The starting design is an 81-residue helical minibinder set against a bacterial nickel ABC transporter ATP-binding protein. All structures and binding effects described here come from computational prediction, and none was measured in a laboratory.

Target sequence: MSLIGKNLSFGYNKKNLLFKNVNICINSNDILGLQGFSGSGKTTLGKVLAGYLDSFSGKVEVDGKVYSQKTAGFHPVQIIHQHPEKSINPRWKMKEILQEADIDKEETMDIFQIREEWLERWPTELSGGELQRFCIARAFDKRTHYIIADEITTMLDGITQAELWKKIITLCKLRNIGLIIISHEQSLLEKLCDKIIDFELLK

Starting design: HTEEERDREEYREQARRNVAMMRRSMALALRVPRQRGFELLVTLRELVDDFLPMAEDAEAARAFREARREIERAMAAVEAR

This is the structural model for those sequences.
């Protein structure tokens, strides 16, 4: 079982492409590092793979099924966004963010150290790191097959970062979830990933 | 200049195509769970903001600004669900 991007191109027009003819493949239970500079198009590629954007050309296949703007229902590729404060609806309590996901709530909150009292809070009442734990937790919906982690620990101190990655990777391996880690930090990717792809060479 | 006219028409066609793709994505945002719908709309707003400076034609720029307003309205609709 695999997530495959085939000949993906995206941009404003043919002269202003962020990437062209990108081929990428990750198997379930694999950990792939995607390394590159900020603003290079890595986040956009992640969003194409997770079904937030249609590519200009090419296609995305998830476990043999093609996904596009026509594909309704749950998307088995979940992305954890770099800036949770920009991607979480500020008019919802944190409990509503979790209620949409099909998760073992008690188990998942324990794994990611989410306190029960945070559920009644508004997003603006939590730190970026606390918000990010909710975003990570909801990505582990029982229907998730692949996770794209888009620079998700830049807001965290080093000790918290290491502990969080250990929990993410352990749960991905337990559930046969393929993981793509997008980061500019070479040393992080070297510690965590089975292989690393330089996005500049890929695009 | 015939070449310059072709370039401007191509920019307009690309803007229309991009806006059409965004409208399909906005329609999807209304059919998925609220948080995913919100994330999709945030993604589209960011994309419009990236594309708007690249619009070298006034008509293309107006199309993107209108799409941005549509995205904001769709965000309110997702929030109301």
């Amino acid at each position: 079982m695999s997530l495959i991007g085939k000949n993906l191109s995206f941009g404003y027009n043919k002269k202003n492409l962020l990437f062209k003819n990108v081929n990428i493949c990750i198997n379930s239970n694999d950990i792939l590092g995607l390394q590159g500079f900020s603003g290079s198009g890595k986040t956009t590629l992640g969003k194409v793979l997770a079904g937030y954007l249609d590519s200009f050309s090419g296609k995305v296949e998830v476990d043999g099924k093609v996904y596009s703007q026509k594909t309704a229902g749950f998307h088995p590729v979940q992305i954890i966004h770099q800036h949770p404060e920009k991607s979480i609806n500020p008019r919802w309590k944190m409990k509503e963010i979790l209620q949409e996901a099909d998760i073992d709530k008690e188990e998942t909150m324990d794994i990611f150290q989410i306190r029960e009292e945070w559920l009644e809070r508004w997003p603006t009442e939590l730190s970026g790191g606390e918000l990010q734990r909710f975003c990570i937790a909801r990505a582990f919906d029982k229907r998730t097959h692949y996770i794209i982690a888009d620079e998700i620990t830049t807001m965290l101190d080093g000790i918290t970062q290491a502990e969080l990655w250990k929990k993410i990777i352990t749960l991905c391996k337990l559930r046969n979830i393929g993981l793509i880690i997008i980061s500019h930090e070479q040393s992080l990717l070297e510690k965590l990933c089975d292989k690393i792809i330089d996005f500049e060479l890929l695009k | 200049h015939t070449e310059e006219e072709r370039d401007r028409e191509e920019y307009r066609e690309q803007a229309r195509r991009n806006v059409a793709m965004m409208r399909r994505s906005m329609a999807l945002a209304l059919r998925v769970p609220r948080q995913r719908g919100f994330e999709l709309l945030v993604t589209l707003r960011e994309l419009v903001d990236d594309f708007l400076p690249m619009a070298e034609d006034a008509e293309a720029a107006r199309a993107f600004r209108e799409a941005r307003r549509e995205i904001e309205r769709a965000m309110a609709a997702v929030e109301a669900r």

The binder's second helix supplies most of the interface, running from the target's Trp92 and Glu100, past Tyr52, to Phe10 and Tyr12. The first helix meets the target around Asn13, Phe56 and Gln69, and the third touches its Tyr12 and Arg91. Each design below edits the current lead, the best binder so far, which at first is the starting design.

Q: Binder Ser25, in the first helix, hydrogen-bonds to target Gln69. What does changing serine 25 to leucine do?

A: The design is predicted to bind worse, so serine stays. Leucine lies against the target's Tyr52, Leu53 and Gln69 but cannot form the hydrogen bond, which suggests that this site rewards a polar tip.

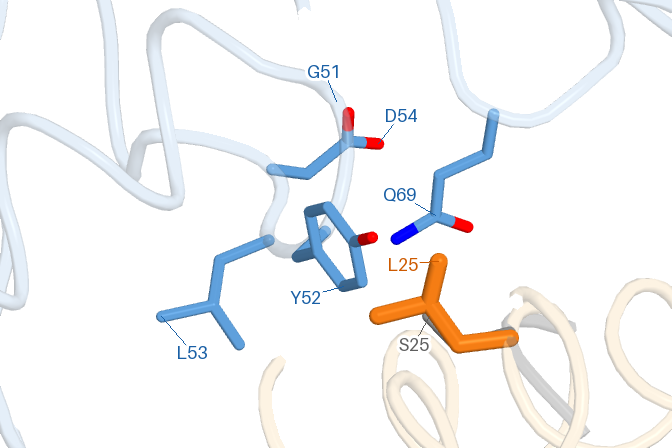
Serine 25 to leucine, with the old side chain gray, the new one orange, and target residues, including Tyr52, Leu53 and Gln69, blue. The close-ups each come from a single predicted structure, whose polar contacts are dashed; the text goes by what most predictions agree on, which may be fewer bonds.

Q: In the second helix, binder Glu46 forms a salt bridge with target Lys47. How does glutamate 46 to aspartate fare?

A: Predicted binding is about the same, and the current lead stands. The shorter acid has no lasting target contact, so the bridge appears to contribute little.

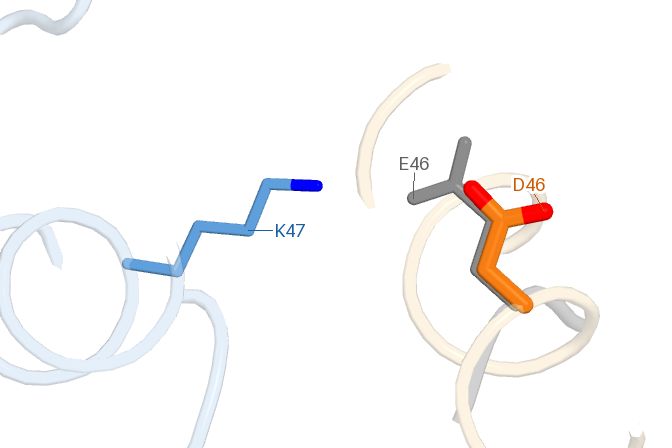
Glutamate 46 to aspartate, beside target Lys47.

Q: Binder Phe38, also in the second helix, rests on the target loop from Ser87 to Pro90. What follows from phenylalanine 38 to isoleucine?

A: This design is predicted to bind about as well and is not adopted. Isoleucine touches only target Ser87, so phenylalanine's wider coverage of the loop seems dispensable.

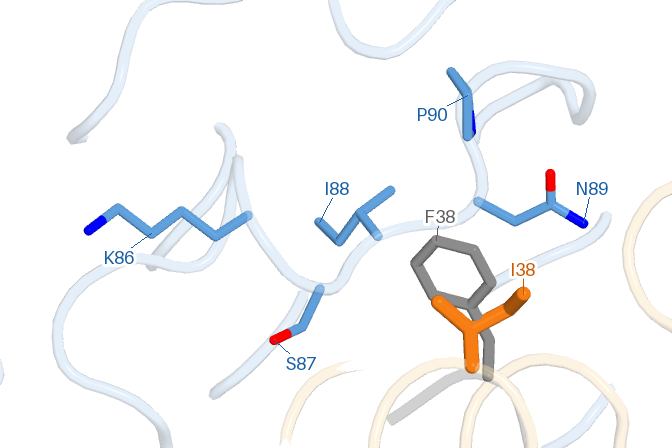
Phenylalanine 38 to isoleucine, with target residues Lys86 through Pro90.

Q: Midway along the second helix, binder Thr43 sits against target Lys47 and Leu53. What about threonine 43 to phenylalanine?

A: With this edit the design is predicted to bind worse, and threonine remains. The ring keeps both neighbors, but binder Glu39 loses its hydrogen bond to target Tyr52, and binder Glu46 its salt bridge. The added bulk probably displaces nearby interactions, despite new contacts at binder Met21.

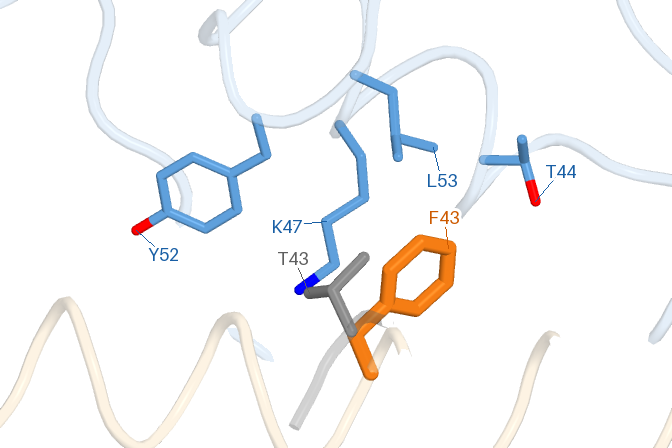
Threonine 43 to phenylalanine, among target Thr44, Lys47, Tyr52 and Leu53.

Q: Binder Gln35, early in the second helix, hydrogen-bonds to the target backbone at Ser87 and Asn89 and nestles against Trp92, Ile97 and Arg138. How does glutamine 35 to glutamate compare?

A: It is predicted to bind worse and is dropped. Glutamate gains a salt bridge to target Arg138, but loses both of those hydrogen bonds and brings negative charge near target Glu100. The bridge likely cannot offset the repulsion and the missing amide donor.

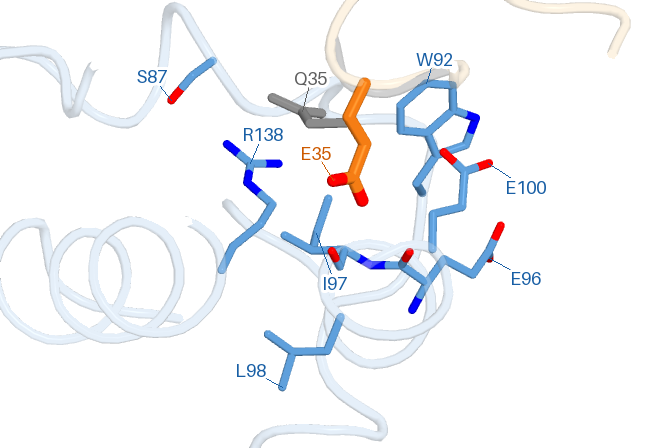
Glutamine 35 to glutamate, with target Ser87, Trp92, Glu100 and Arg138.

Q: Binder Arg24, in the first helix, only grazes target Gln69. What is the effect of arginine 24 to threonine?

A: Binding is predicted to be essentially unchanged, so arginine stays. Threonine finds no stable partner on the target, but there was little contact to lose.

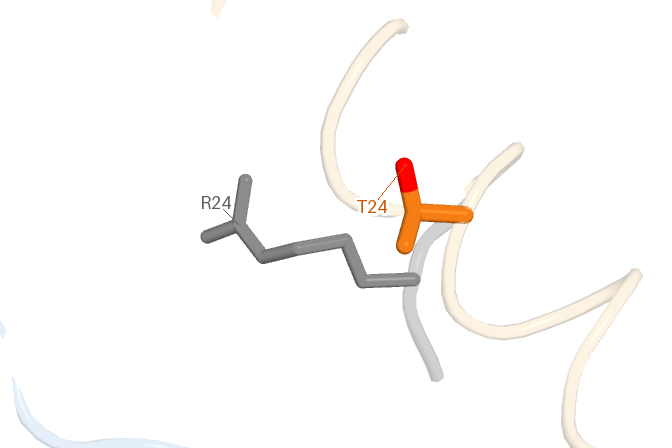
Arginine 24 to threonine, with no target residue near enough to draw.

Q: Binder Ser25 still has its hydrogen bond to target Gln69. What does serine 25 to lysine do?

A: The design is predicted to bind better and becomes the current lead. Lysine lies along target Tyr52 and Leu53, hydrogen-bonds to the Gly51 backbone and forms a salt bridge with Asp54. Leucine offered similar packing, so the charged tip probably makes the difference.

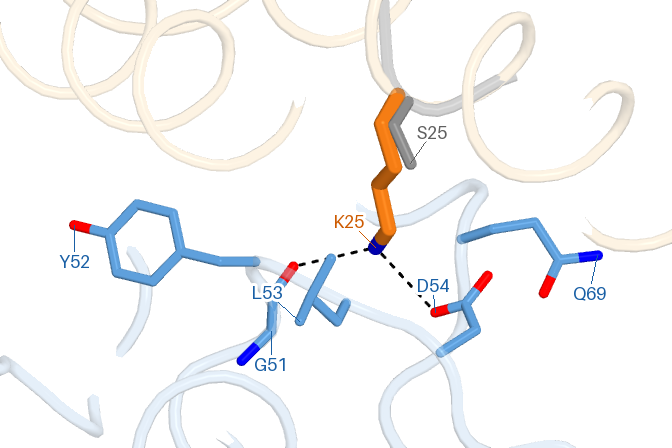
Serine 25 to lysine, with target Gly51 through Asp54 and Gln69.

Q: With binder Phe38 on the target's Ser87 to Pro90 loop, how does phenylalanine 38 to tryptophan fare?

A: Tryptophan joins the current lead, as this design is predicted to bind better. The larger ring contacts target Asn89 and Trp92. Reaching Trp92, which neither phenylalanine nor isoleucine does, may explain the gain, although neighboring contacts also shift.

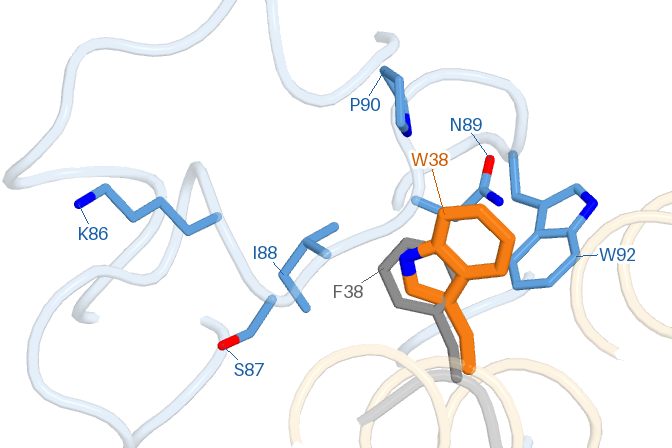
Phenylalanine 38 to tryptophan, with target Lys86 through Pro90 and Trp92.

Q: Binder Asp50, in the second helix, has no consistent target contact. What comes of aspartate 50 to arginine?

A: Predicted binding hardly moves, and the current lead is retained. Arginine reaches target Leu18, and binder Thr43 gains a hydrogen bond to target Lys47, but these additions apparently count for little.

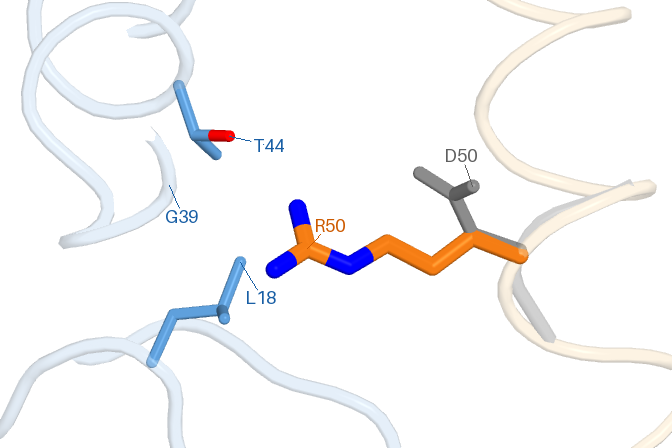
Aspartate 50 to arginine, near target Leu18, Gly39 and Thr44.

Q: A turn earlier, binder Leu47 leans on target Phe10. What about leucine 47 to isoleucine?

A: The two designs are predicted to bind similarly, so leucine stays. Isoleucine touches target Phe10 and Leu53, while binder Met21 loses its contact with that leucine. This looks like an even trade within one hydrophobic patch.

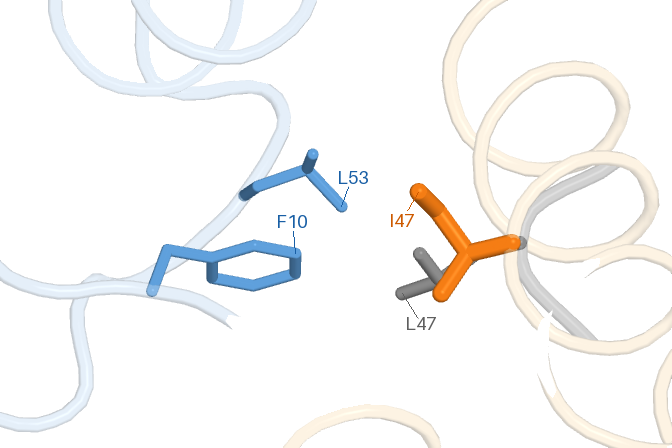
Leucine 47 to isoleucine, beside target Phe10 and Leu53.

Q: Binder Tyr11, in the first helix, touches target Asn13, while binder Asp50 lacks a steady partner. What happens when tyrosine 11 to glutamate accompanies aspartate 50 to arginine?

A: This design is predicted to bind better, and both edits enter the current lead. Glu11 rests against target Tyr12 and hydrogen-bonds to it. Arg50 contacts target Leu18 and hydrogen-bonds to the Gly39 backbone. Since arginine alone made no clear difference, Glu11 seems necessary for the gain, though it may work jointly with Arg50.

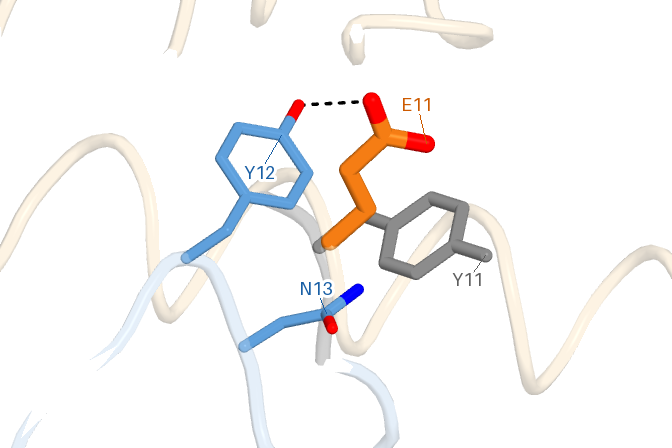
Tyrosine 11 to glutamate, with target Tyr12 and Asn13.

Q: In the current lead, binder Arg24 now forms a salt bridge with target Asp54. How does arginine 24 to asparagine compare?

A: It is predicted to bind about equally well and is set aside. Asparagine gives up the bridge and just brushes target Gln69. Binder Lys25 also pairs with target Asp54, perhaps making the arginine redundant.

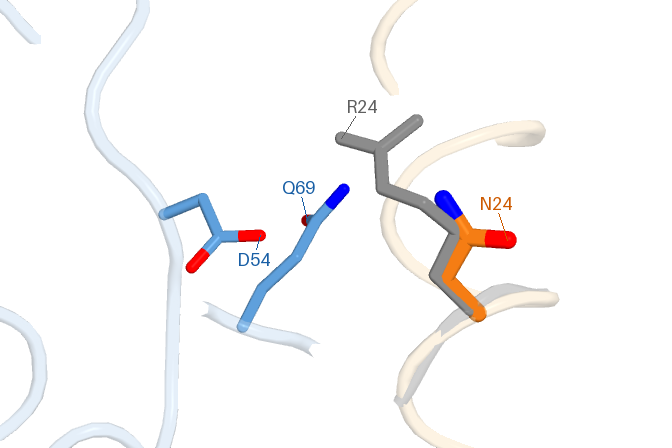
Arginine 24 to asparagine, near target Asp54 and Gln69.

Q: Binder Gln35 bonds to the target backbone at Ser87 and Asn89 and now touches Ile88, Trp92 and Ile97. What does glutamine 35 to aspartate do?

A: Glutamine stays, because the new design is predicted to bind worse. Like glutamate, aspartate pairs with target Arg138, sits near the like charge of Glu100 and forfeits the two hydrogen bonds. It loses the packing too. Both acids point to a preference for a neutral donor here.

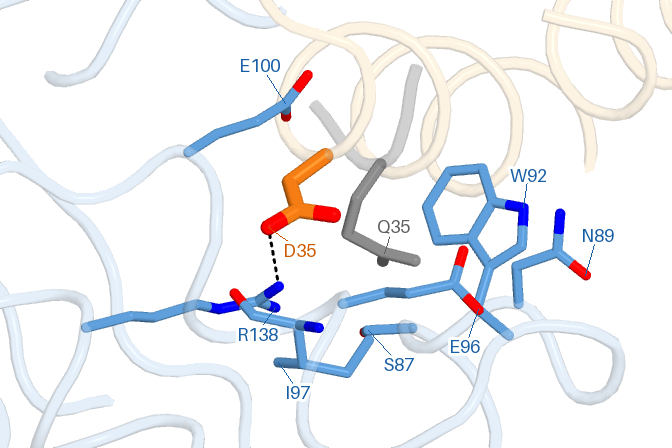
Glutamine 35 to aspartate, with target Ser87, Asn89, Glu100 and Arg138.

Q: Binder Arg17, in the first helix, began against target Phe56 but now has no persistent contact. What follows from arginine 17 to lysine?

A: No real change in binding is predicted, and the edit is not kept. Lysine also stays clear of the target, which plausibly explains the tolerance.

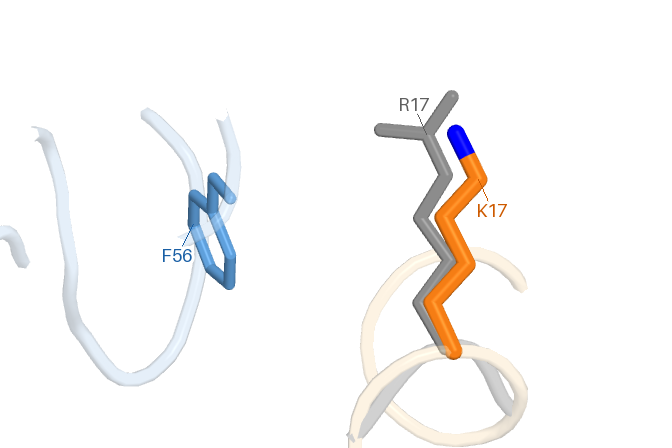
Arginine 17 to lysine, with target Phe56.

Q: Binder Met21, in the first helix, lies against target Phe10, Leu53 and Asp54. How does methionine 21 to arginine fare?

A: The design is predicted to bind much like the current lead, which keeps methionine. Arginine contacts target Asp54 and Phe56, while binder Arg24 and Thr43 lose interactions. The contacts do not show why these changes balance.

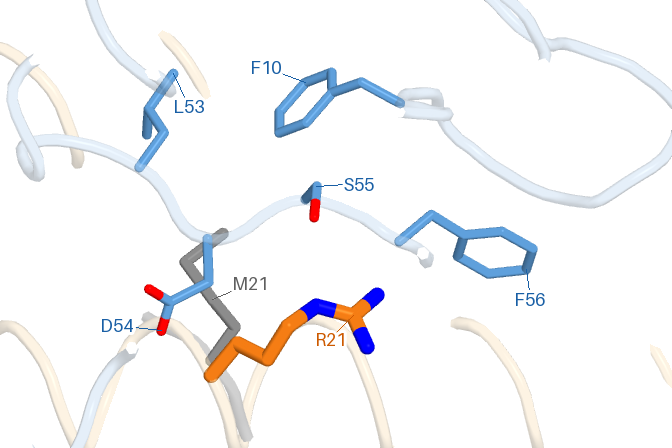
Methionine 21 to arginine, among target Phe10, Leu53, Asp54 and Phe56.

Q: Binder Lys25 engages the target from Gly51 to Asp54, and binder Val32, in the loop after the first helix, skims target Ala72. What about lysine 25 to arginine together with valine 32 to tyrosine?

A: The combination is predicted to bind worse, so neither edit is kept. Arg25 preserves the bonds to target Gly51 and Asp54 but leaves Tyr52 and Leu53 for Gln69. Tyr32 scarcely reaches target Gly73. Binder Gln35 also loses its hydrogen bonds to target Ser87 and Asn89, a plausible cause that cannot be assigned to either edit alone.

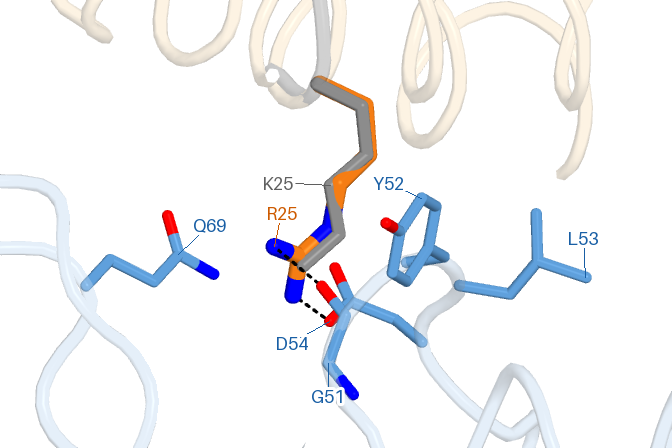
Lysine 25 to arginine, with target Gly51 through Asp54 and Gln69.

Q: In the same binder loop, Pro33 rests against target Glu100. What is the effect of proline 33 to asparagine?

A: Predicted binding stays about level, and proline remains. Asparagine keeps that contact. Binder Arg34 gains a salt bridge to target Glu100 while binder Gln35 loses its bond to target Asn89, among other shifts that may cancel out.

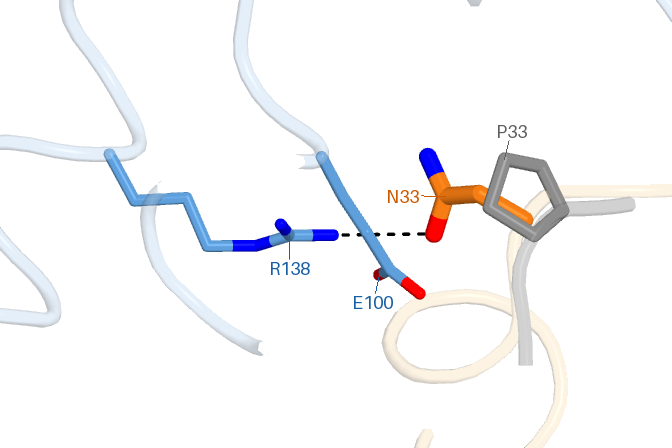
Proline 33 to asparagine, with target Glu100 and Arg138.

The best design overall carries tyrosine 11 to glutamate, serine 25 to lysine, phenylalanine 38 to tryptophan and aspartate 50 to arginine. It is predicted to bind far better than the starting design, with a confidently modelled interface.

Final design: HTEEERDREEEREQARRNVAMMRRKMALALRVPRQRGWELLVTLRELVDRFLPMAEDAEAARAFREARREIERAMAAVEAR

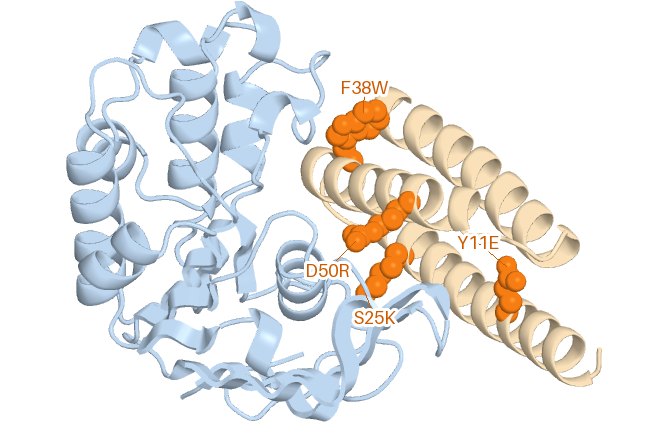
The whole final complex, with the target pale blue, the binder pale orange and the side chains that differ from the start as orange spheres.

Against this target, the predictions favor an interface carried by the binder's second helix. Position 35 suits glutamine, a neutral donor to the target backbone at Ser87 and Asn89. Position 38 favors an aromatic large enough to reach target Trp92, and position 43 a compact residue such as threonine. Binder Glu39 bonds to target Tyr52 and His81, and binder Phe51 covers target Phe10 through Tyr12, though neither was varied.

On the first helix, the predictions favor lysine at 25, combining packing with a positive charge beside target Asp54. They also favor glutamate at 11, facing target Tyr12, in the company of arginine at 50 on the second helix. Binder positions 17, 21, 24, 33, 46 and 47 tolerate the replacements tried.

The predictions argue against acids at 35, a bulky ring at 43, leucine at 25, and arginine at 25 combined with tyrosine at 32. A salt bridge gained or lost is, by itself, a poor guide to predicted binding here, and should be weighed against nearby charges, packing and hydrogen bonds to the target's backbone.